The starting design was a 70-residue helical minibinder, modelled with its third and fourth helices lying against a mostly helical patch of ATP synthase subunit delta from an Acidobacteriota bacterium. All structures and binding effects described here were predicted by computer, not measured in a laboratory.

Target sequence: MIGKIAMRYASALVDLALEKGEQDVVRDELGYFSELMRSVPSIALAFANPAVTRPEKERLLDALLQRTRPTRLTENFLRLLVKNDRFQHLEEMYAAFLKELDNRMGIVTADVVSAHPLTEDQSQLLKRRLEQLTGKRVRLNASTEPELIGGVIVRIGSEVYDGSIQTQLERLRRQLAEQF

Starting binder: MSLAERFRAAFERGDVDLEALAREVEREARREGSLPMILPLETAVELGPRYFPLADELYEYFERRRRRRR

The two are predicted to dock like this:
Amino acid sequence: MIGKIAMRYASALVDLALEKGEQDVVRDELGYFSELMRSVPSIALAFANPAVTRPEKERLLDALLQRTRPTRLTENFLRLLVKNDRFQHLEEMYAAFLKELDNRMGIVTADVVSAHPLTEDQSQLLKRRLEQLTGKRVRLNASTEPELIGGVIVRIGSEVYDGSIQTQLERLRRQLAEQF
Amino acid sequence: MSLAERFRAAFERGDVDLEALAREVEREARREGSLPMILPLETAVELGPRYFPLADELYEYFERRRRRRR
Repeated sequence: MIGKIAMRYASALVDLALEKGEQDVVRDELGYFSELMRSVPSIALAFANPAVTRPEKERLLDALLQRTRPTRLTENFLRLLVKNDRFQHLEEMYAAFLKELDNRMGIVTADVVSAHPLTEDQSQLLKRRLEQLTGKRVRLNASTEPELIGGVIVRIGSEVYDGSIQTQLERLRRQLAEQF
Repeated sequence: MSLAERFRAAFERGDVDLEALAREVEREARREGSLPMILPLETAVELGPRYFPLADELYEYFERRRRRRR
């Protein structure tokens, strides 16, 4: 339920942000508010609390907007969330916004798990090869699992792709493991 | 004296009497017709991030009291 609603809100916001060329600043501003909700428990709790009325939530948001002064687009979006009693889901809205923006920009995320941190050269090589294989820009999301045996796991999690791409990804994983 | 001025004074003294502040919050919340757990949050947002821990304490204080009345 909330995932579909978040995608609808995010899709509308991405449309408007791209039209205005403001997608980068809106991303950063939503990220700030998402982090605020995570790092200040009473703010998140206040927006989720059924004992807190909508006018009281609106006053809290007004105070936040006076302090932060985001773009009009971000401001209007946040006000809409409070009006519809959905501000407590801002983290989901932000995640959906990032995913939809990446989709529109032709960016895919590749999750890479390795036993040791990739060097800068290894990361650039992997990114370049994945971009060749997918035809899209690639953001690497690297992590380390020291107990991993035999190299590197690479997943491209949000795209539908055919078996030839899977085979070529496996060949690339083996090539990287042979180098280190 | 506004609630913001009381917060600032307590913080600058380095000695926060939570019970005394809670009484002042309750007074001001009654005047405004708002919940006492929200008013400290609004005040801390106006004053800046260093006051957020105090607002968290007061929110928790009043939320616990609200729940006991149930």

On helix 3, the binder's Leu41 and Val45 covered the target's Ile43, Leu60, Ala63 and Leu64. On helix 4, Phe52, Asp56 and Tyr59 met the target from Leu36 to Asn49. Each mutant was compared with the parent, meaning the best design up to that point.

The first mutant was Leu35Phe+Met37Thr. Leu35, in the loop before helix 3, rested on the target's Val52 and Glu56, while Met37 only grazed target Asn49 and Val52. The pair came out far behind in the prediction and could not be placed reliably on the target. A rigid ring may have fitted poorly at 35, or threonine may have weakened the helix.

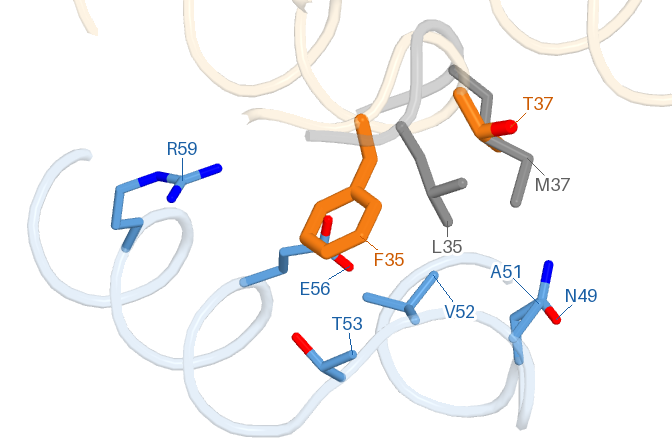
Leu35Phe+Met37Thr overlaid on the parent's pose near target Asn49, Val52 and Glu56, with old side chains gray, new ones orange and target residues blue. Throughout, dashed lines are the polar contacts of just the one model drawn; a bond that most other predictions lack is treated as absent in the text.

Leu47Pro changed a helix 3 residue that just brushed the target's Arg67. It came out far behind, with no dependable binding mode. Proline lacks the amide hydrogen that a helix needs, so a distorted backbone seemed likelier than a lost contact.

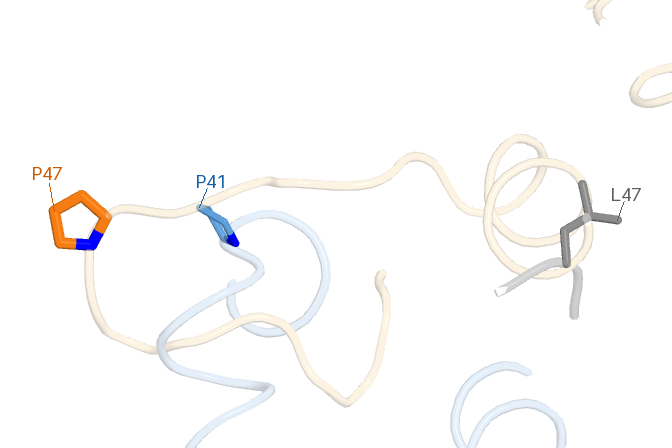
Leu47Pro overlaid on the parent's pose, with target Pro41.

Leu35Tyr+Arg66Lys altered the loop contact with target Val52 and Glu56, along with an arginine that lay against target Ala51. The prediction put it behind the parent, and its placement was uncertain. Either the aromatic ring or the loss of arginine's broad, flat tip could have been responsible.

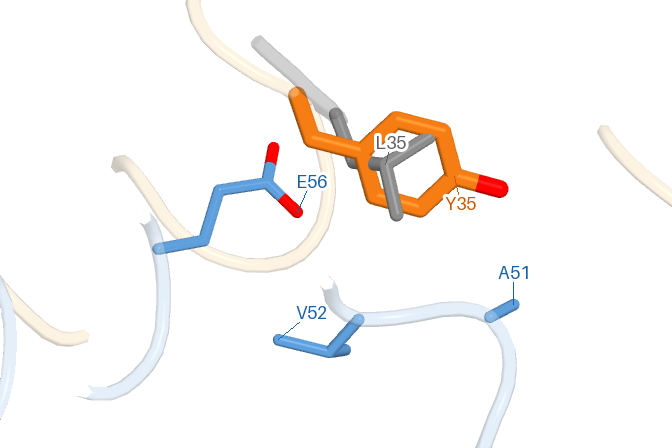
Leu35Tyr beside target Ala51, Val52 and Glu56.

Leu35Ile+Leu47Trp replaced the leucine on target Val52 and Glu56 and the one at the fringe of target Arg67. This mutant came out behind and lacked a trustworthy pose. Isoleucine branches close to the backbone and tryptophan is bulky, so either might have disturbed the fit.

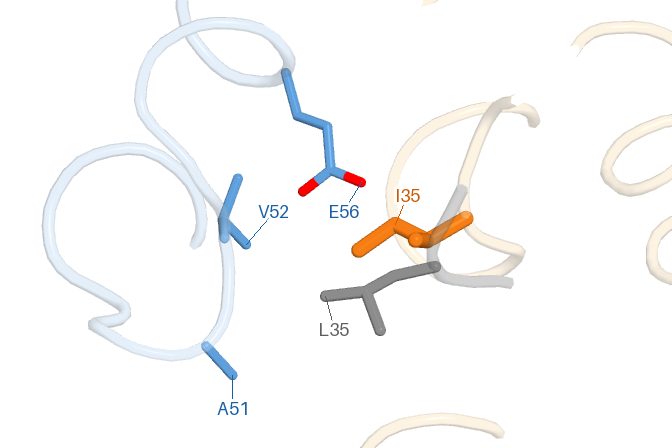
Leu35Ile beside target Ala51, Val52 and Glu56.

Phe52Ile+Tyr59Phe changed both aromatics of helix 4. Phe52 covered the target's Leu36, Val40 and Ile43, while Tyr59 lay along target Ser42, Leu45 and Ala46 and hydrogen-bonded to Asn49. The mutant fell far behind in the prediction, with no clear docking position. Losing a ring at 52 and a hydroxyl at 59 plausibly cost both packing and a hydrogen bond.

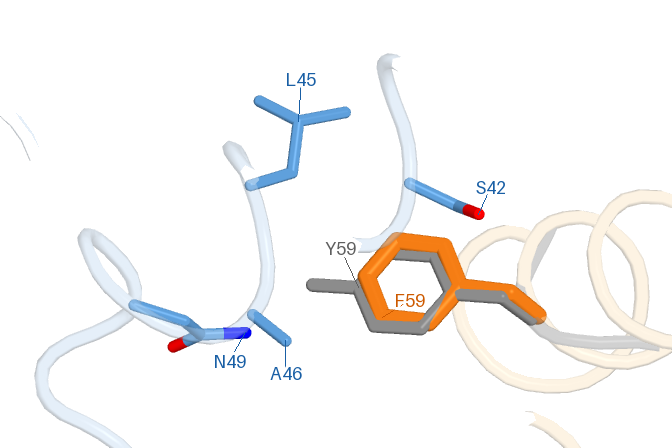
Tyr59Phe among target Ser42, Leu45, Ala46 and Asn49.

In Gly48Trp+Arg66His, the glycine sat in the turn after helix 3, scarcely reaching target Arg67, and the arginine touched target Ala51. The result was far behind the parent, and the complex was poorly defined. Turns often need backbone angles that glycine adopts most easily, though histidine's shorter reach could also have mattered.

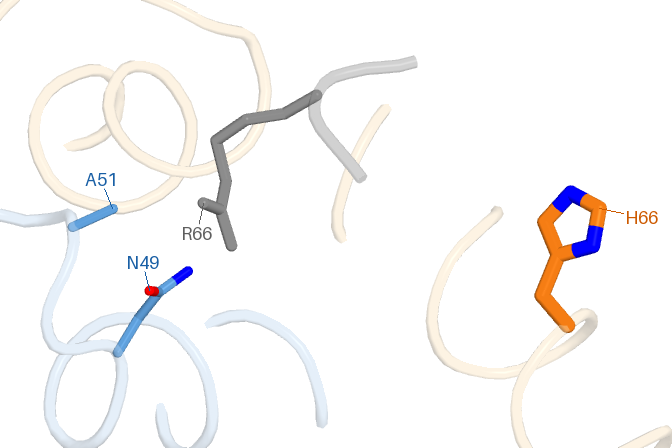
Arg66His overlaid on the parent's pose, near target Asn49 and Ala51.

Asp56Arg replaced a residue that hydrogen-bonded to both the backbone and side chain of the target's Ser42. It came out far behind, without a reliable pose. Ser42 lies near the start of a target helix, where exposed amide groups welcome a short, negative acceptor. Arginine, a long, positive donor, probably could not fill that role.

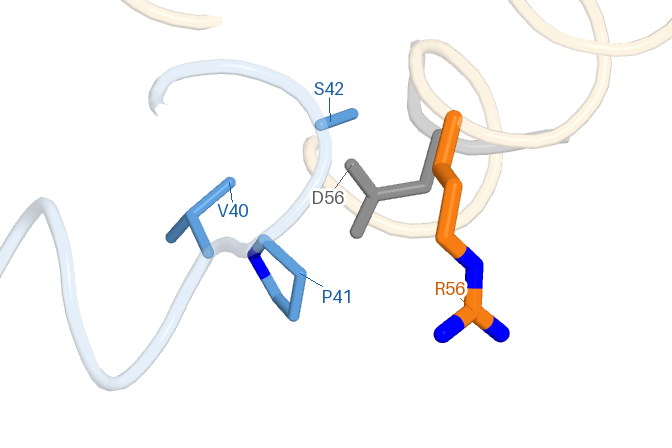
Asp56Arg next to target Val40, Pro41 and Ser42.

Phe11Val+Glu42Ile paired a helix 1 residue that had no steady target contact with a glutamate that formed a salt bridge to target Arg59 and touched Leu60. It came out far ahead in the prediction and became the parent. Ile42 nestled against the target's Arg59 and Leu60, while Val11 made no lasting contact. The binder's Ile38 shifted from target Val52 to Leu60, and Phe52 lost target Ile43. Nonpolar packing against leucine and arginine's hydrocarbon stem may have outweighed the salt bridge, although an indirect contribution from Val11 could not be excluded.

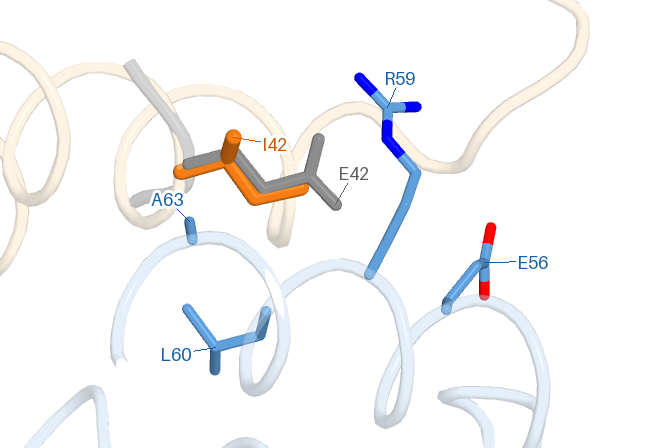
Glu42Ile with target Glu56, Arg59, Leu60 and Ala63.

Ile42Asp changed only the new contact with target Arg59 and Leu60. The prediction placed it far behind, with no convincing binding mode. Aspartate has less hydrocarbon than either isoleucine or the original glutamate, and it probably put a charge where nonpolar cover was needed.

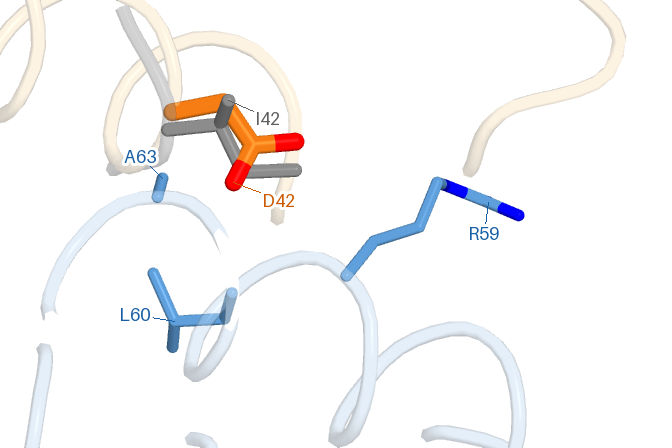
Ile42Asp facing target Arg59, Leu60 and Ala63.

Leu35Met returned to the loop residue on target Val52 and Glu56. It came out ahead and was carried forward. Met35 kept both partners, though without the backbone hydrogen bond Leu35 had made to Glu56, and the binder's Ile38 moved from target Leu60 back to Val52. A flexible, unbranched chain may have suited this edge better than a branched or aromatic one.

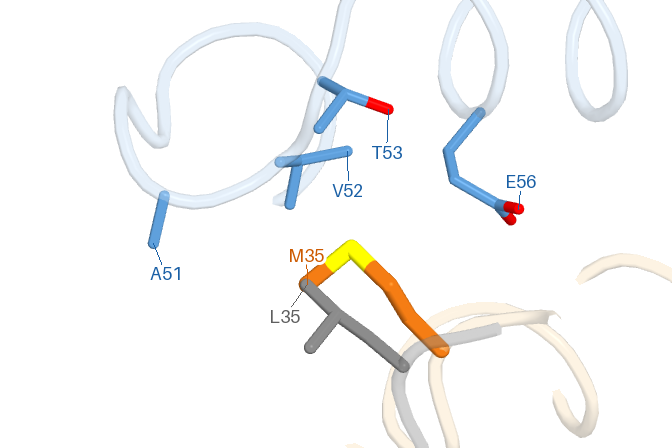
Leu35Met near target Ala51, Val52, Thr53 and Glu56.

Glu46Arg+Asp56Leu replaced two acids: Glu46, whose backbone hydrogen-bonded to target Arg67, and Asp56, which touched and hydrogen-bonded to target Ser42. This mutant came out far behind and could not be positioned with confidence. Leucine's side chain cannot accept hydrogen bonds, which fitted the reading of Asp56Arg, but Arg46 may also have repelled the target's Arg67.

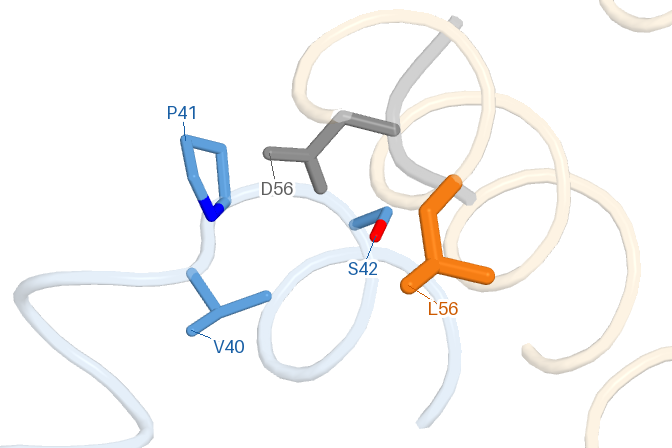
Asp56Leu overlaid on the parent's pose, by target Val40, Pro41 and Ser42.

Ala22Gly changed a helix 2 residue with no persistent target contact. It came out level in the prediction, and the parent was kept. Gly22 also stayed clear of the target, and any loosening of the helix was apparently tolerated.

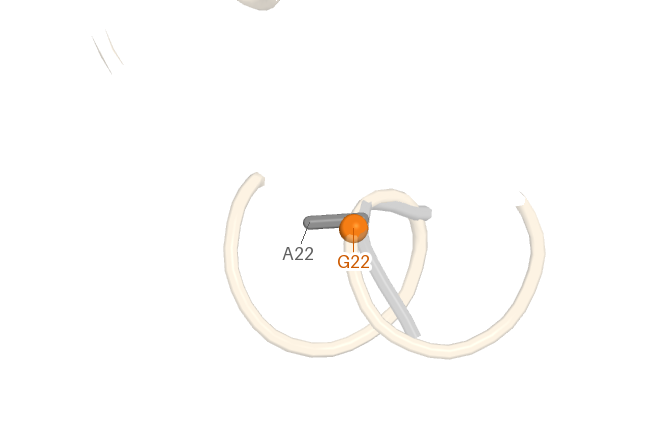
Ala22Gly, with no target residue close enough to draw.

Leu39Phe+Val45Pro altered helix 3 where Leu39 skimmed target Arg59 and Val45 sat on target Ala63 and Leu64. It came out far behind. Phe39 made no steady contact, and Pro45 met the target's Leu64 and Arg67. The binder gained hydrogen bonds to target Glu56 and an Ile42 contact with target Ala63, but its Glu32 lost a salt bridge to target Arg59, Glu46 lost its bond to target Arg67, and Asp56 fitted less closely against target Ser42. Proline may have distorted the helix, though Phe39 could have shared the cost.

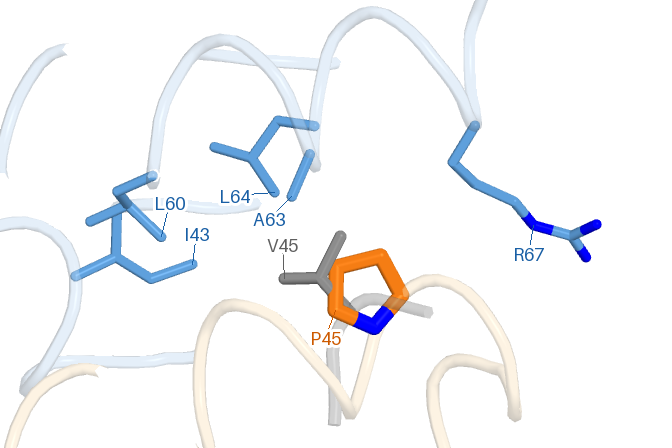
Val45Pro among target Ile43, Leu60, Ala63, Leu64 and Arg67.

Leu47Ile+Tyr59Gln changed the marginal contact with target Arg67 and the ring spanning target Ser42, Leu45, Ala46 and Asn49. The prediction left it far behind, with an uncertain pose. Glutamine can hydrogen-bond but lacks tyrosine's broad face, a plausible cause, although the effect of Ile47 was not separated.

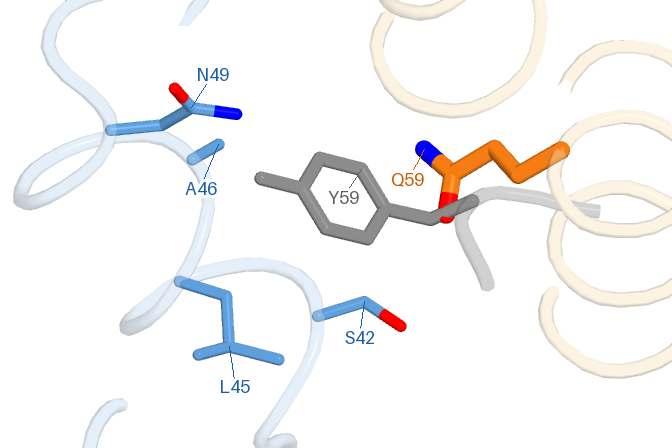
Tyr59Gln with target Ser42, Leu45, Ala46 and Asn49.

In Ile38Val+Leu47Tyr, the isoleucine had rested on target Val52 and the leucine had hardly reached target Arg67. The mutant came out behind. Both new residues kept those contacts, the binder's Ser34 and Met35 gained hydrogen bonds to target Glu56, and Met37 gained target Val52. These contacts did not explain the decline.

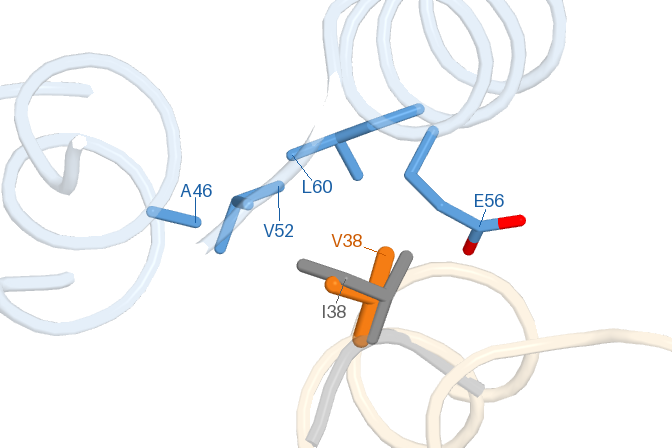
Ile38Val near target Ala46, Val52, Glu56 and Leu60.

Leu41Met changed a central residue lying against the target's Ser42 and Leu60. It came out far behind in the prediction. Met41 kept both partners, and the binder's Ile38 added target Glu56, so the contacts offered no explanation. Leucine's branched shape may simply have filled this site better.

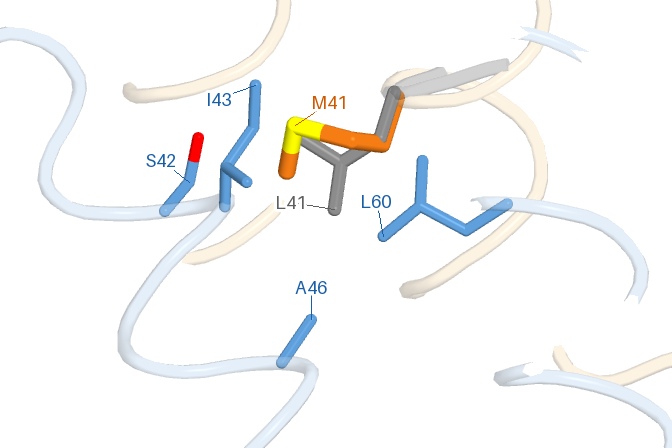
Leu41Met among target Ser42, Ile43, Ala46 and Leu60.

Leu39Phe+Glu63Met replaced the leucine skimming target Arg59 and a glutamate hydrogen-bonded to target Asn49. This pair ended far behind the parent. Phe39 still only grazed Arg59, and Met63 had no steady partner. The binder's Tyr59 lost target Ala46, Glu46 lost its bond to target Arg67, and Asp56 sat less snugly on target Ser42. Removing the bond to Asn49 may have loosened helix 4, but Phe39, present in two unfavorable mutants, was also a suspect.

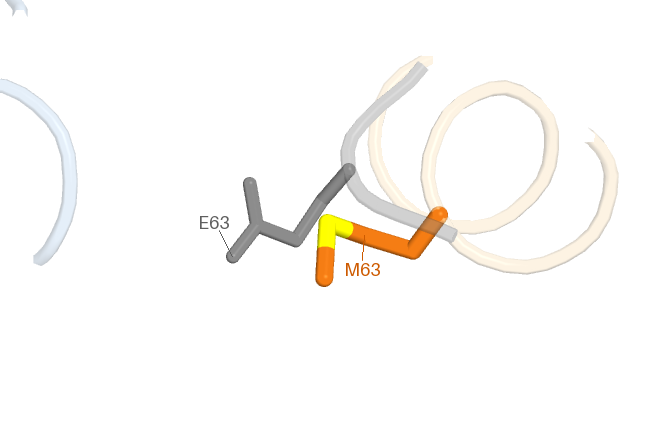
Glu63Met with the parent overlaid on the mutant's pose and no target residue close enough to draw.

Glu12Asp+Pro40Asn changed two residues without steady target contacts, in helices 1 and 3. It came out ahead in the prediction and became the parent. Neither new residue engaged the target, but Met35 gained a backbone hydrogen bond to target Glu56, Ile38 also reached that residue, and Ile42 reached target Ala63. Asp56 lost some packing against target Ser42 while keeping its hydrogen bonds. Removing a proline may have let helix 3 settle, though Asp12 was never tested alone.

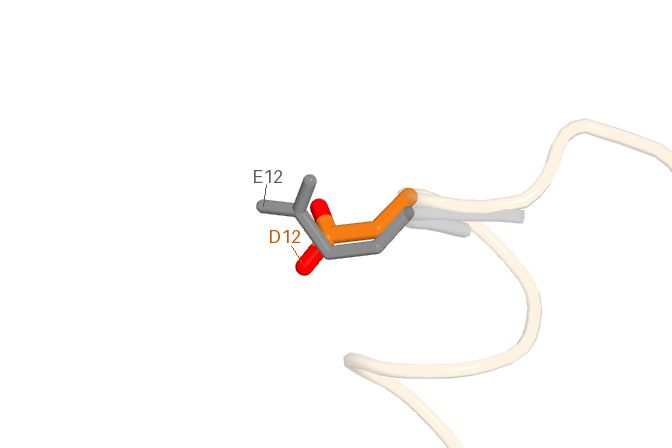
Glu12Asp, with no target residue close enough to draw.

That mutant was the best design overall. It carried Phe11Val+Glu12Asp+Leu35Met+Pro40Asn+Glu42Ile and came out far ahead of the starting design, with a confidently predicted interface.

Final binder: MSLAERFRAAVDRGDVDLEALAREVEREARREGSMPMILNLITAVELGPRYFPLADELYEYFERRRRRRR

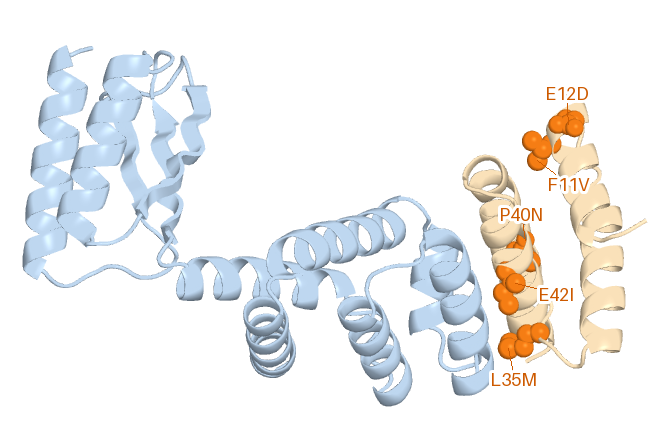
The final complex, with the target pale blue, the binder pale orange and side chains that differ from the start as orange spheres.

On this target, the predictions favored a nonpolar face on binder helix 3: leucine at 41, isoleucine at 42 and valine at 45, together covering the target's Ile43, Leu60, Ala63, Leu64 and the stem of Arg59. Flexible Met35, with Ile38 beside it, suited target Val52 and Glu56. The salt bridge to target Arg59 came from the binder's Glu32, with position 42 left hydrophobic.

On helix 4, the predictions favored a short acceptor, Asp56, at target Ser42. The best design also kept Phe52 over target Leu36 and Val40, Tyr59 and Glu63 hydrogen-bonded to target Asn49, and Arg66 on target Ala51, although these four were changed only in pairs.

The clearest things to avoid for predicted binding were methionine at 41, aspartate at 42, arginine at 56 and proline in helix 3. Aromatics at 35, 39, 47 and 48 were also disfavored, on the weaker evidence of double mutants.